# Mutational analysis of a minibinder against a ComF family protein

The target is a ComF family protein from Bacillaceae.

Target sequence: MTKKTICDDCKKWQSSTKFRDVLQYNRSLFSYTPFMQEVVTQWKYRGDYQLKEIFTPYIQKELRNFYPIESLTIVPIPLTDERLQERAFNQATAIAEVIAKHNKNPVIAALSRKASQSEKQSKKSRQQRITTKNPFFLTKSLETDVLLVDDIYTTGMTIHHAATLLKEEGCPNIYSFTLIR

Starting minibinder: SLRKMIKALAKFFIRLIKKSGDPELVEEIMSEIRDFMRNHDLDDKKTLYEFIEFLDEKYQEIKKSQQ

This is the structural model for those sequences.
Amino acid sequence: MTKKTICDDCKKWQSSTKFRDVLQYNRSLFSYTPFMQEVVTQWKYRGDYQLKEIFTPYIQKELRNFYPIESLTIVPIPLTDERLQERAFNQATAIAEVIAKHNKNPVIAALSRKASQSEKQSKKSRQQRITTKNPFFLTKSLETDVLLVDDIYTTGMTIHHAATLLKEEGCPNIYSFTLIR
Amino acid sequence: SLRKMIKALAKFFIRLIKKSGDPELVEEIMSEIRDFMRNHDLDDKKTLYEFIEFLDEKYQEIKKSQQ
């Protein structure tokens, strides 16, 4: 969306021996604002399909213009256990379906979350989260180029943890796409 | 289309603030949105980003007034 200096969290990822170079890049449709957070939240918890239809052409245009989209396997970020218990709609899966319908990419739910201690993890500092253990494990084997999809990129911790597992599995190039950042 | 996105965001925003139960606020915001749409080219990509910023400013003002 905009050209900016490298953000503080991006600097942390580039300085980490473990996480540097695991992610090619992330792109998003919109900048993060409190209002746009509310838009994404309403879609996430309410399944507002009008918002899906509105976002679809912009998602497709972004991927066509800025990614090597035809070579990518789409891997959605899974819901937390808390959101599953709330029966929340998974926007990452919806985004993956929008992409795959147009470009016929494989969509593989290759990630699952480890047994949740989410309350303790959510109270840890941002710095501790970067150095903590990975919350994901792989449920599928793949070695293709990957597009990780999620609704929001905040610090990049979720994306970088997922990317690390895929990189270790043998995926050469890993990209990500989110609605807001 | 950009026009379609702008109108959808406006509709979403109005639905959001109607939950406050303040019909005078809703009418004020609807009037401001109508003025914005009248005074901008809705087919210009810049207008979409300006509209998002306009709605975000209103959203934050409403949130502060509710604290």

All structures and binding effects described here are computed, not measured.

## 1. Phe12 to Tyr

Should Phe12 be mutated to Tyr, recognition of the target is predicted to deteriorate. In the binder's first helix, Phe12 lies against target Phe35, Glu38, Val39, Gln42 and Leu51. Tyrosine loses Phe35 and Glu38, perhaps because its added hydroxyl is hard to accommodate. The starting sequence remains the working design.

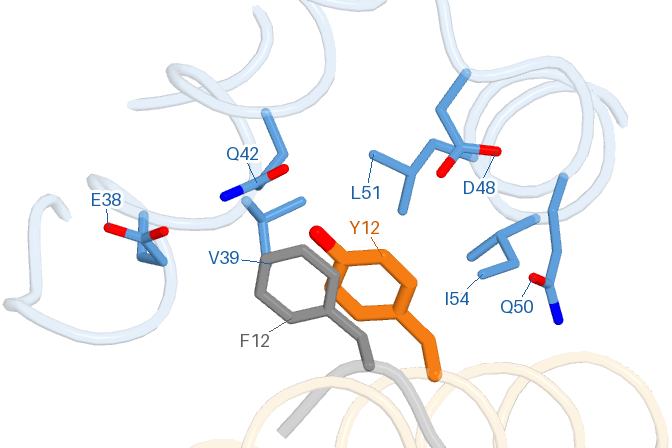
Phe12 to Tyr near target Val39, Gln42 and Leu51, with the old side chain gray, the new one orange and target residues blue. Dashes in these pictures mark polar contacts in a single prediction; only those that persist from model to model count as bonds in the text.

## 2. Leu2 to Met, Phe12 to Gln

Mutating Leu2 to Met and Phe12 to Gln likely disfavors complex formation. Leu2, in the binder's N-terminal loop, rests on target Tyr58 and hydrogen-bonds to it through the backbone, while Gln12 replaces a ring with a polar amide. The variant cannot be placed reliably, neither mutation can be singled out, and both are dropped.

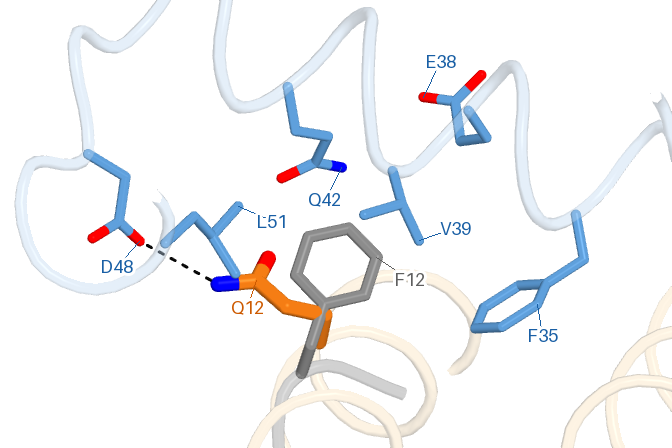
Phe12 to Gln beside target Phe35, Val39 and Leu51.

## 3. Tyr59 to Lys

Tyr59 to Lys may render the binder less potent than the working design in the modelled complex. From the binder's third helix, Tyr59 covers target Pro34, Phe35 and Glu38 and hydrogen-bonds to the glutamate. Lysine could pair with that acid but offers no flat surface, which may be why no dependable binding mode emerges. Tyr59 stays.

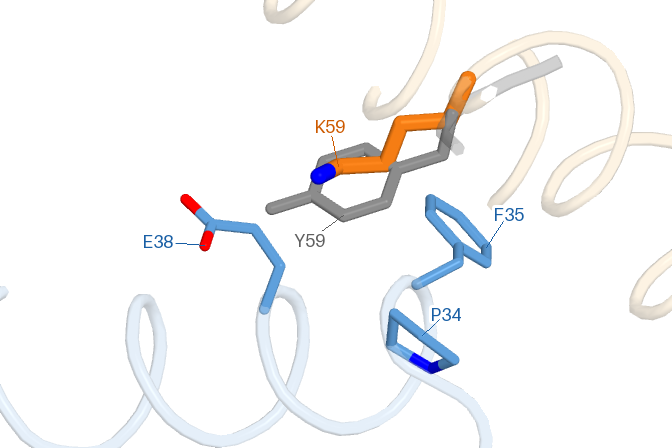
Tyr59 to Lys beside target Pro34, Phe35 and Glu38.

## 4. Leu9 to Gln, Phe13 to Val, Arg15 to Ile, Leu48 to Phe

Swapping in Gln9, Val13, Ile15 and Phe48 is expected to leave a far weaker binder. Binder Leu9 and Phe13 originally contact target Phe35, Arg15 forms a salt bridge with target Asp48, and Leu48 grazes target Phe30. The set reduces nonpolar cover for Phe35 and removes the charge pair, but its placement is too uncertain to apportion the loss. It is discarded.

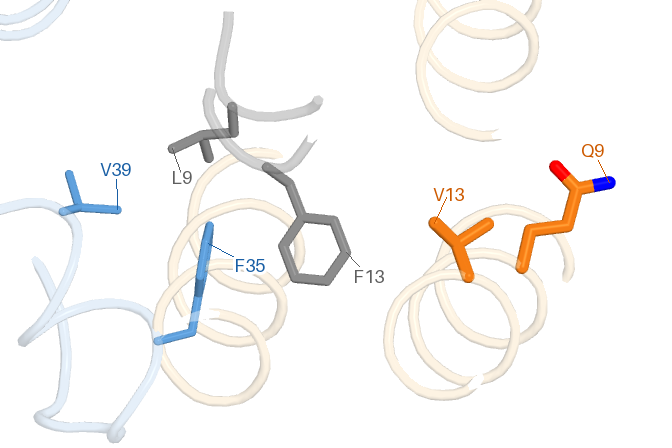
Leu9 to Gln and Phe13 to Val near target Phe35 and Val39, with the variant superimposed on the earlier design's pose.

## 5. Leu2 to Ala, Lys45 to Glu

Should Leu2 become Ala and Lys45 become Glu, predicted recognition improves greatly. Ala2 gives up side-chain packing on target Tyr58 but keeps the backbone hydrogen bond. Glu45, in the third helix, hydrogen-bonds to that tyrosine, whereas lysine had no lasting contact. Binder Met5 and Leu48 also settle against target Phe30, and Leu48 reaches Tyr58. This suggests closer seating, although the mutations' shares are unknown. The variant becomes the working design.

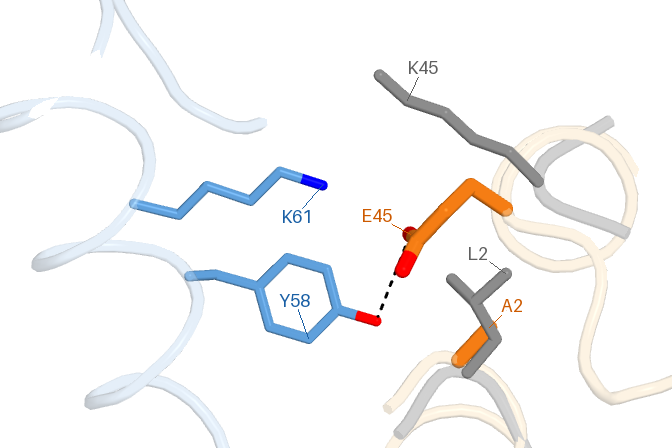
Leu2 to Ala and Lys45 to Glu near target Tyr58 and Lys61.

## 6. Phe12 to His, Glu45 to Asp

Phe12 to His with Glu45 to Asp likely disfavors complex formation strongly. The more polar His12 keeps target Val39 and Gln42 but loses Phe35 and Glu38. Asp45, a methylene shorter than glutamate, no longer holds target Tyr58, and binder Gln60 leaves target Pro34. Either mutation could be responsible, and neither is kept.

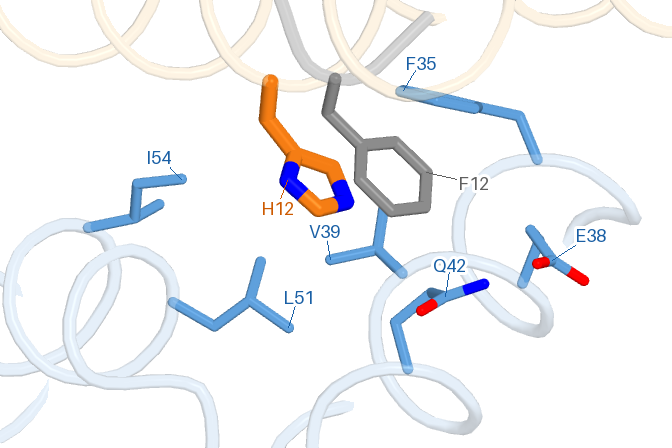
Phe12 to His among target Phe35, Glu38, Val39 and Gln42.

## 7. Ala8 to Leu, Tyr59 to Asn

Ala8 to Leu with Tyr59 to Asn may render the binder far less potent, by prediction. Leu8 extends a first-helix contact from target Ile54 to Leu51. The small Asn59, however, only brushes target Pro34 and Phe35 and loses Glu38, while binder Asp56 loses its hold on Phe35 and Leu16 leaves Glu38. These losses point toward position 59 without isolating it. The pair is rejected.

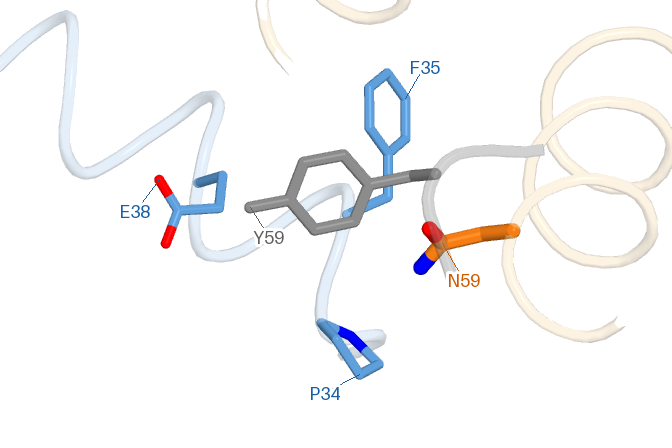
Tyr59 to Asn beside target Pro34, Phe35 and Glu38.

## 8. Lys19 to Tyr, Tyr59 to Ile

Replacing Lys19 with Tyr and Tyr59 with Ile is expected to leave a much weaker binder. Lys19 only skims target Gln42, so removing the well-packed Tyr59 ring is the more plausible cause. With no trustworthy model of the complex, this remains an inference. The working design stands.

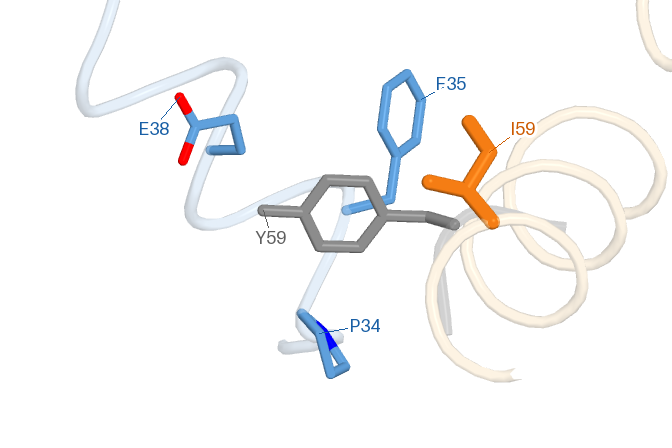
Tyr59 to Ile near target Pro34, Phe35 and Glu38, with the variant overlaid on the earlier design's pose.

## 9. Ala10 to Lys, Phe12 to Val, Asp56 to Asn, Lys58 to Gln

Should Lys10, Val12, Asn56 and Gln58 be introduced, predicted recognition continues essentially unaltered. Binder positions 10 and 58 stay off the interface, and Asn56 preserves the aspartate's contacts. Val12 touches only target Val39 and Leu51, but binder Leu16 now reaches Phe35 and Arg15 hydrogen-bonds to Gln42. These gains may offset the smaller side chain and the lapsed bond from binder Tyr59 to target Glu38. Nothing is carried forward.

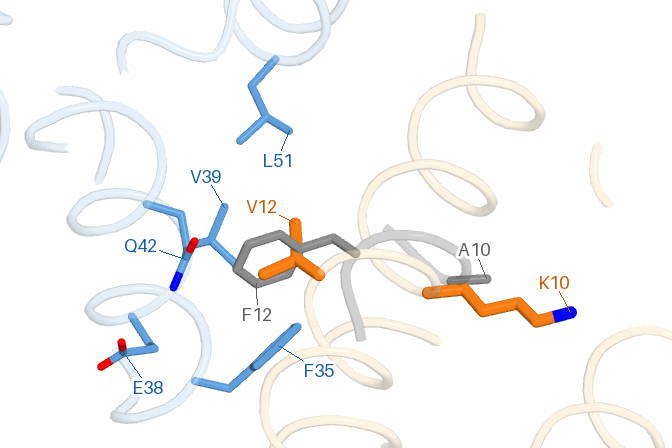
Phe12 to Val and Ala10 to Lys, with target Phe35, Val39 and Leu51.

## 10. Phe13 to Met

Phe13 to Met likely favors complex formation. Both side chains lie against target Phe35 from the first helix, so the contacts do not explain the gain. Flexible methionine may simply fit the target's ring better. Met13 enters the working design.

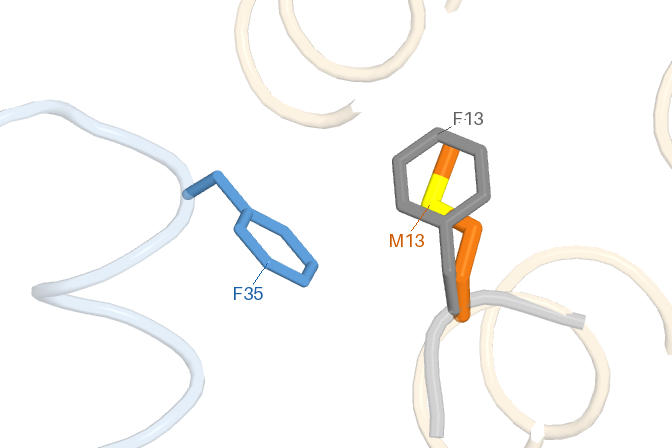
Phe13 to Met beside target Phe35.

## 11. Lys11 to Ser

Lys11 to Ser may leave the binder about equally potent in the model. Neither residue at this first-helix position engages the target. The hydrogen bond from binder Tyr59 to target Glu38 again lapses without evident cost, suggesting that Tyr59 matters chiefly for its packing. Lys11 is retained.

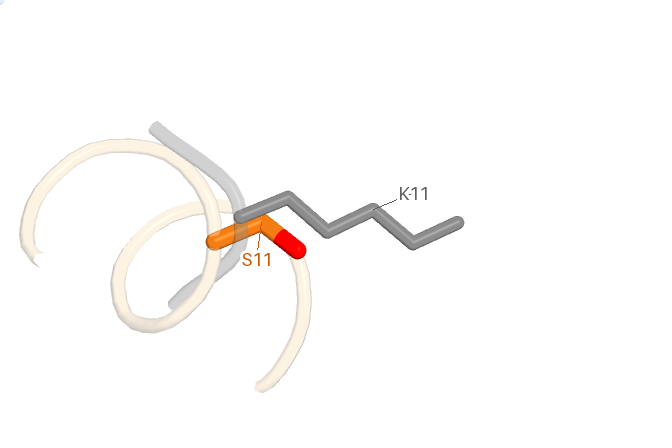
Lys11 to Ser, with no target residue near enough to be drawn.

## 12. Asp56 to Asn

Swapping Asp56 for Asn is expected to leave an equally good binder. In the third helix, either residue sits against target Thr33 and Phe35 and hydrogen-bonds to the Phe35 backbone. The negative charge therefore seems dispensable when size and hydrogen bonding are preserved. The working design keeps Asp56.

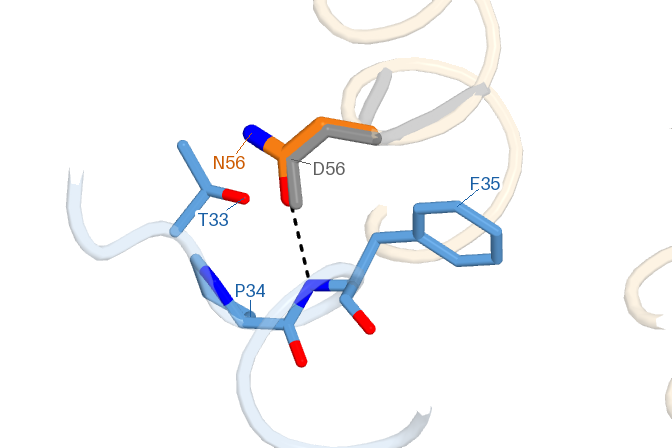
Asp56 to Asn beside target Thr33, Pro34 and Phe35.

## 13. Phe12 to Gln

Should Phe12 alone be mutated to Gln, predicted recognition stays about the same. Glutamine trades the ring's contacts with target Phe35, Glu38, Val39 and Gln42 for Leu51. Binder Leu9 and Leu16 meanwhile close on Phe35 and may compensate. An aromatic residue thus appears optional here, at least in this background. The mutation is not adopted.

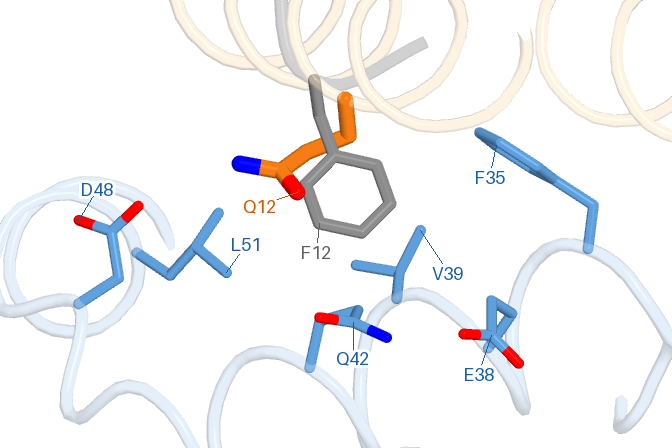
Phe12 to Gln among target Phe35, Val39, Gln42 and Leu51.

## 14. Asp56 to Met

Asp56 to Met likely disfavors complex formation by a wide margin, and the variant has no reliable placement. Methionine is longer and cannot reproduce the aspartate's hydrogen bond to the target Phe35 backbone. Since asparagine is tolerated, the site appears to need a short polar group. Asp56 stays.

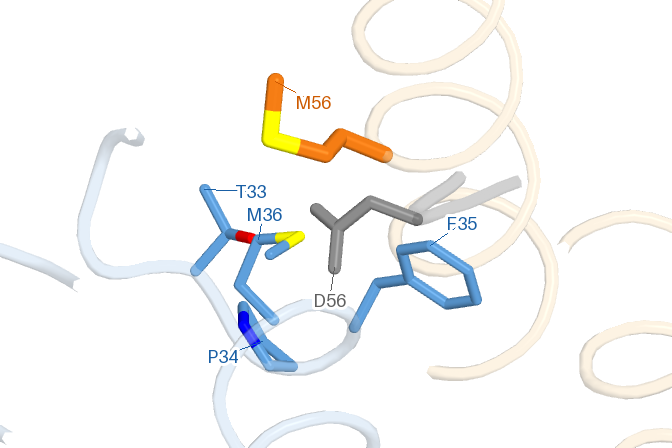
Asp56 to Met near target Thr33, Phe35 and Met36.

## 15. Phe12 to Gln, Tyr59 to His

Phe12 to Gln with Tyr59 to His may lower predicted potency relative to the working design. Gln12 touches only target Val39, although binder Leu9 gains Phe35 and Met36. His59 keeps target Pro34 and Phe35 but loses Glu38, and binder Asp56 and Gln60 also lose packing. Because Gln12 alone is neutral, the smaller ring at position 59 is the probable cause. Both are set aside.

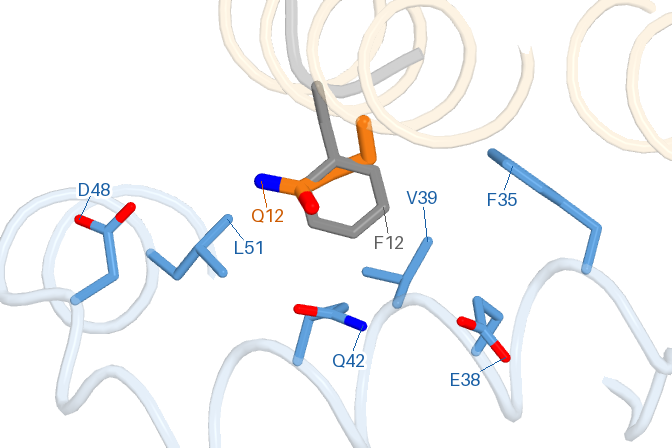
Phe12 to Gln near target Phe35, Glu38 and Val39.

## 16. Ala8 to Phe, Phe12 to Ile, Leu16 to Lys, Asp56 to Asn

Swapping in Phe8, Ile12, Lys16 and Asn56 is expected to leave a comparable binder. Phe8 adds target Gln50 to the alanine's Ile54 contact, while Ile12 keeps Phe35 and Val39 but loses Glu38 and Gln42. Lys16 lies against target Glu38 as leucine did, and Asn56 keeps its backbone bond. Gains and losses may cancel, and the working design is unchanged.

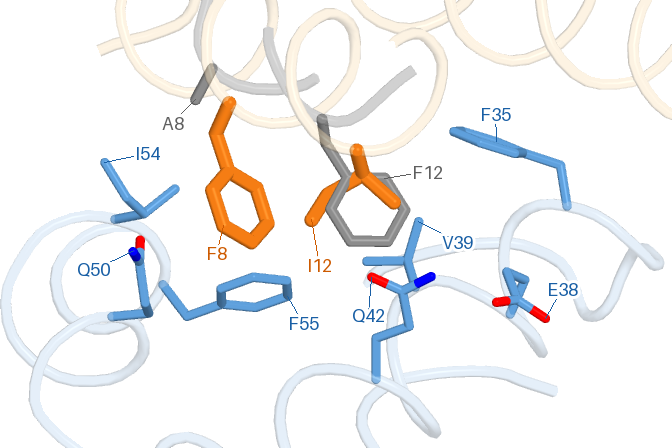
Phe12 to Ile and Ala8 to Phe along target Phe35, Val39, Gln50 and Ile54.

## 17. Ala2 to Met, Met5 to Phe, Arg15 to Val, Glu45 to Lys

Should Met2, Phe5, Val15 and Lys45 be introduced, predicted recognition deteriorates. Met2 keeps the backbone bond to target Tyr58, and Phe5 meets the same target residues as methionine: Phe30, Ile54, Phe55 and Tyr58. Val15 forfeits the salt bridge to target Asp48, and Lys45 loses Tyr58. These polar losses offer an explanation, though neither is isolated. The set is dropped.

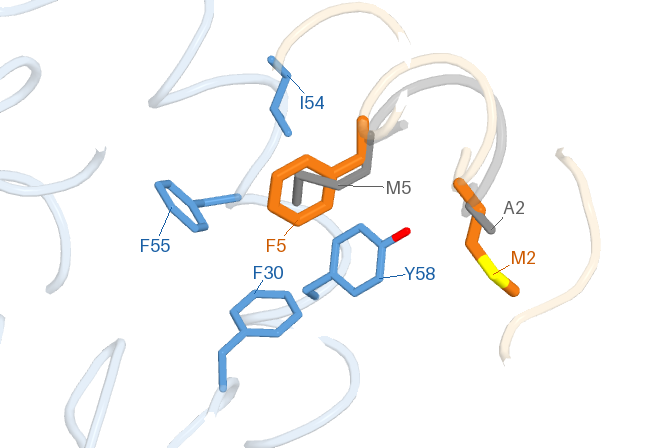
Met5 to Phe and Ala2 to Met beside target Phe30, Ile54, Phe55 and Tyr58.

## 18. Ala2 to His, Ala8 to Phe, Asp56 to Asn, Gln60 to Met

Combining His2, Phe8, Asn56 and Met60 likely favors complex formation. His2 both packs against and hydrogen-bonds to target Tyr58, although binder Ser1 and Glu45 lose their bonds to it. Phe8 spans target Gln50, Leu51 and Ile54, Asn56 keeps its contacts, and Met60 offers target Pro34 a less polar partner than glutamine. Binder Leu9 and Leu16 also gain Phe35. Broader packing may explain the improvement, but no single mutation can be credited. All are carried forward.

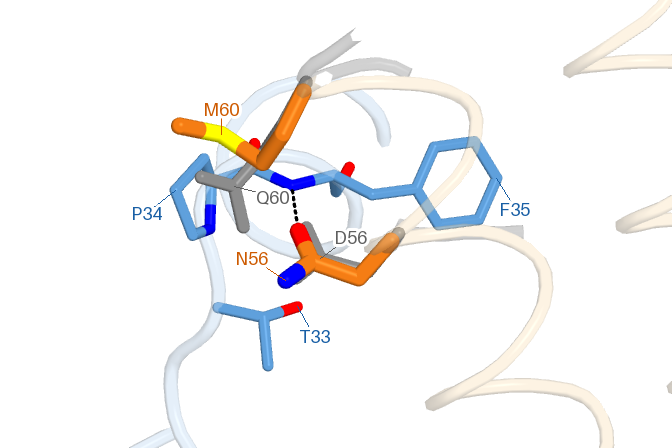
Asp56 to Asn and Gln60 to Met beside target Thr33, Pro34 and Phe35.

## What the predictions favor

Variant 18 is the best design overall, with a confidently modelled interface and far better predicted binding than the start. It carries His2, Phe8, Met13, Glu45, Asn56 and Met60.

Final sequence: SHRKMIKFLAKFMIRLIKKSGDPELVEEIMSEIRDFMRNHDLDDEKTLYEFIEFLNEKYMEIKKSQQ

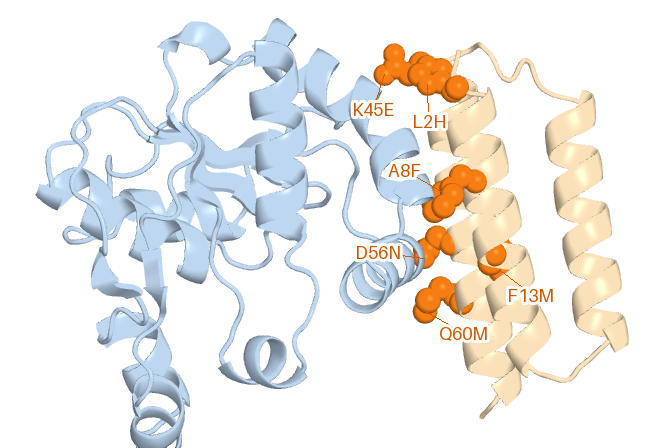
The final complex, with the target pale blue, the binder pale orange and side chains that differ from the start as orange spheres.

The predictions favor nonpolar cover for two target patches. Around target Phe35, this comes from binder Leu9, Phe12, Met13, Leu16, Leu55 and Tyr59, with methionine preferred over phenylalanine at 13. Across target Phe30, Ile54, Phe55 and Tyr58, it comes from binder Met5, Phe8, Leu48 and Ile52. A hydrogen-bonding side chain for target Tyr58, at binder position 2 or 45, accompanies improved designs, though only alongside other changes.

The third helix appears the most demanding. Binder position 56 favors a short polar residue, Asp or Asn, that bonds to the target backbone, and position 59 favors tyrosine's broad ring. Position 12 is more forgiving, accepting Gln alone and Val or Ile in combination. The predictions argue against Tyr at 12, Met at 56 and any of the tested replacements for Tyr59.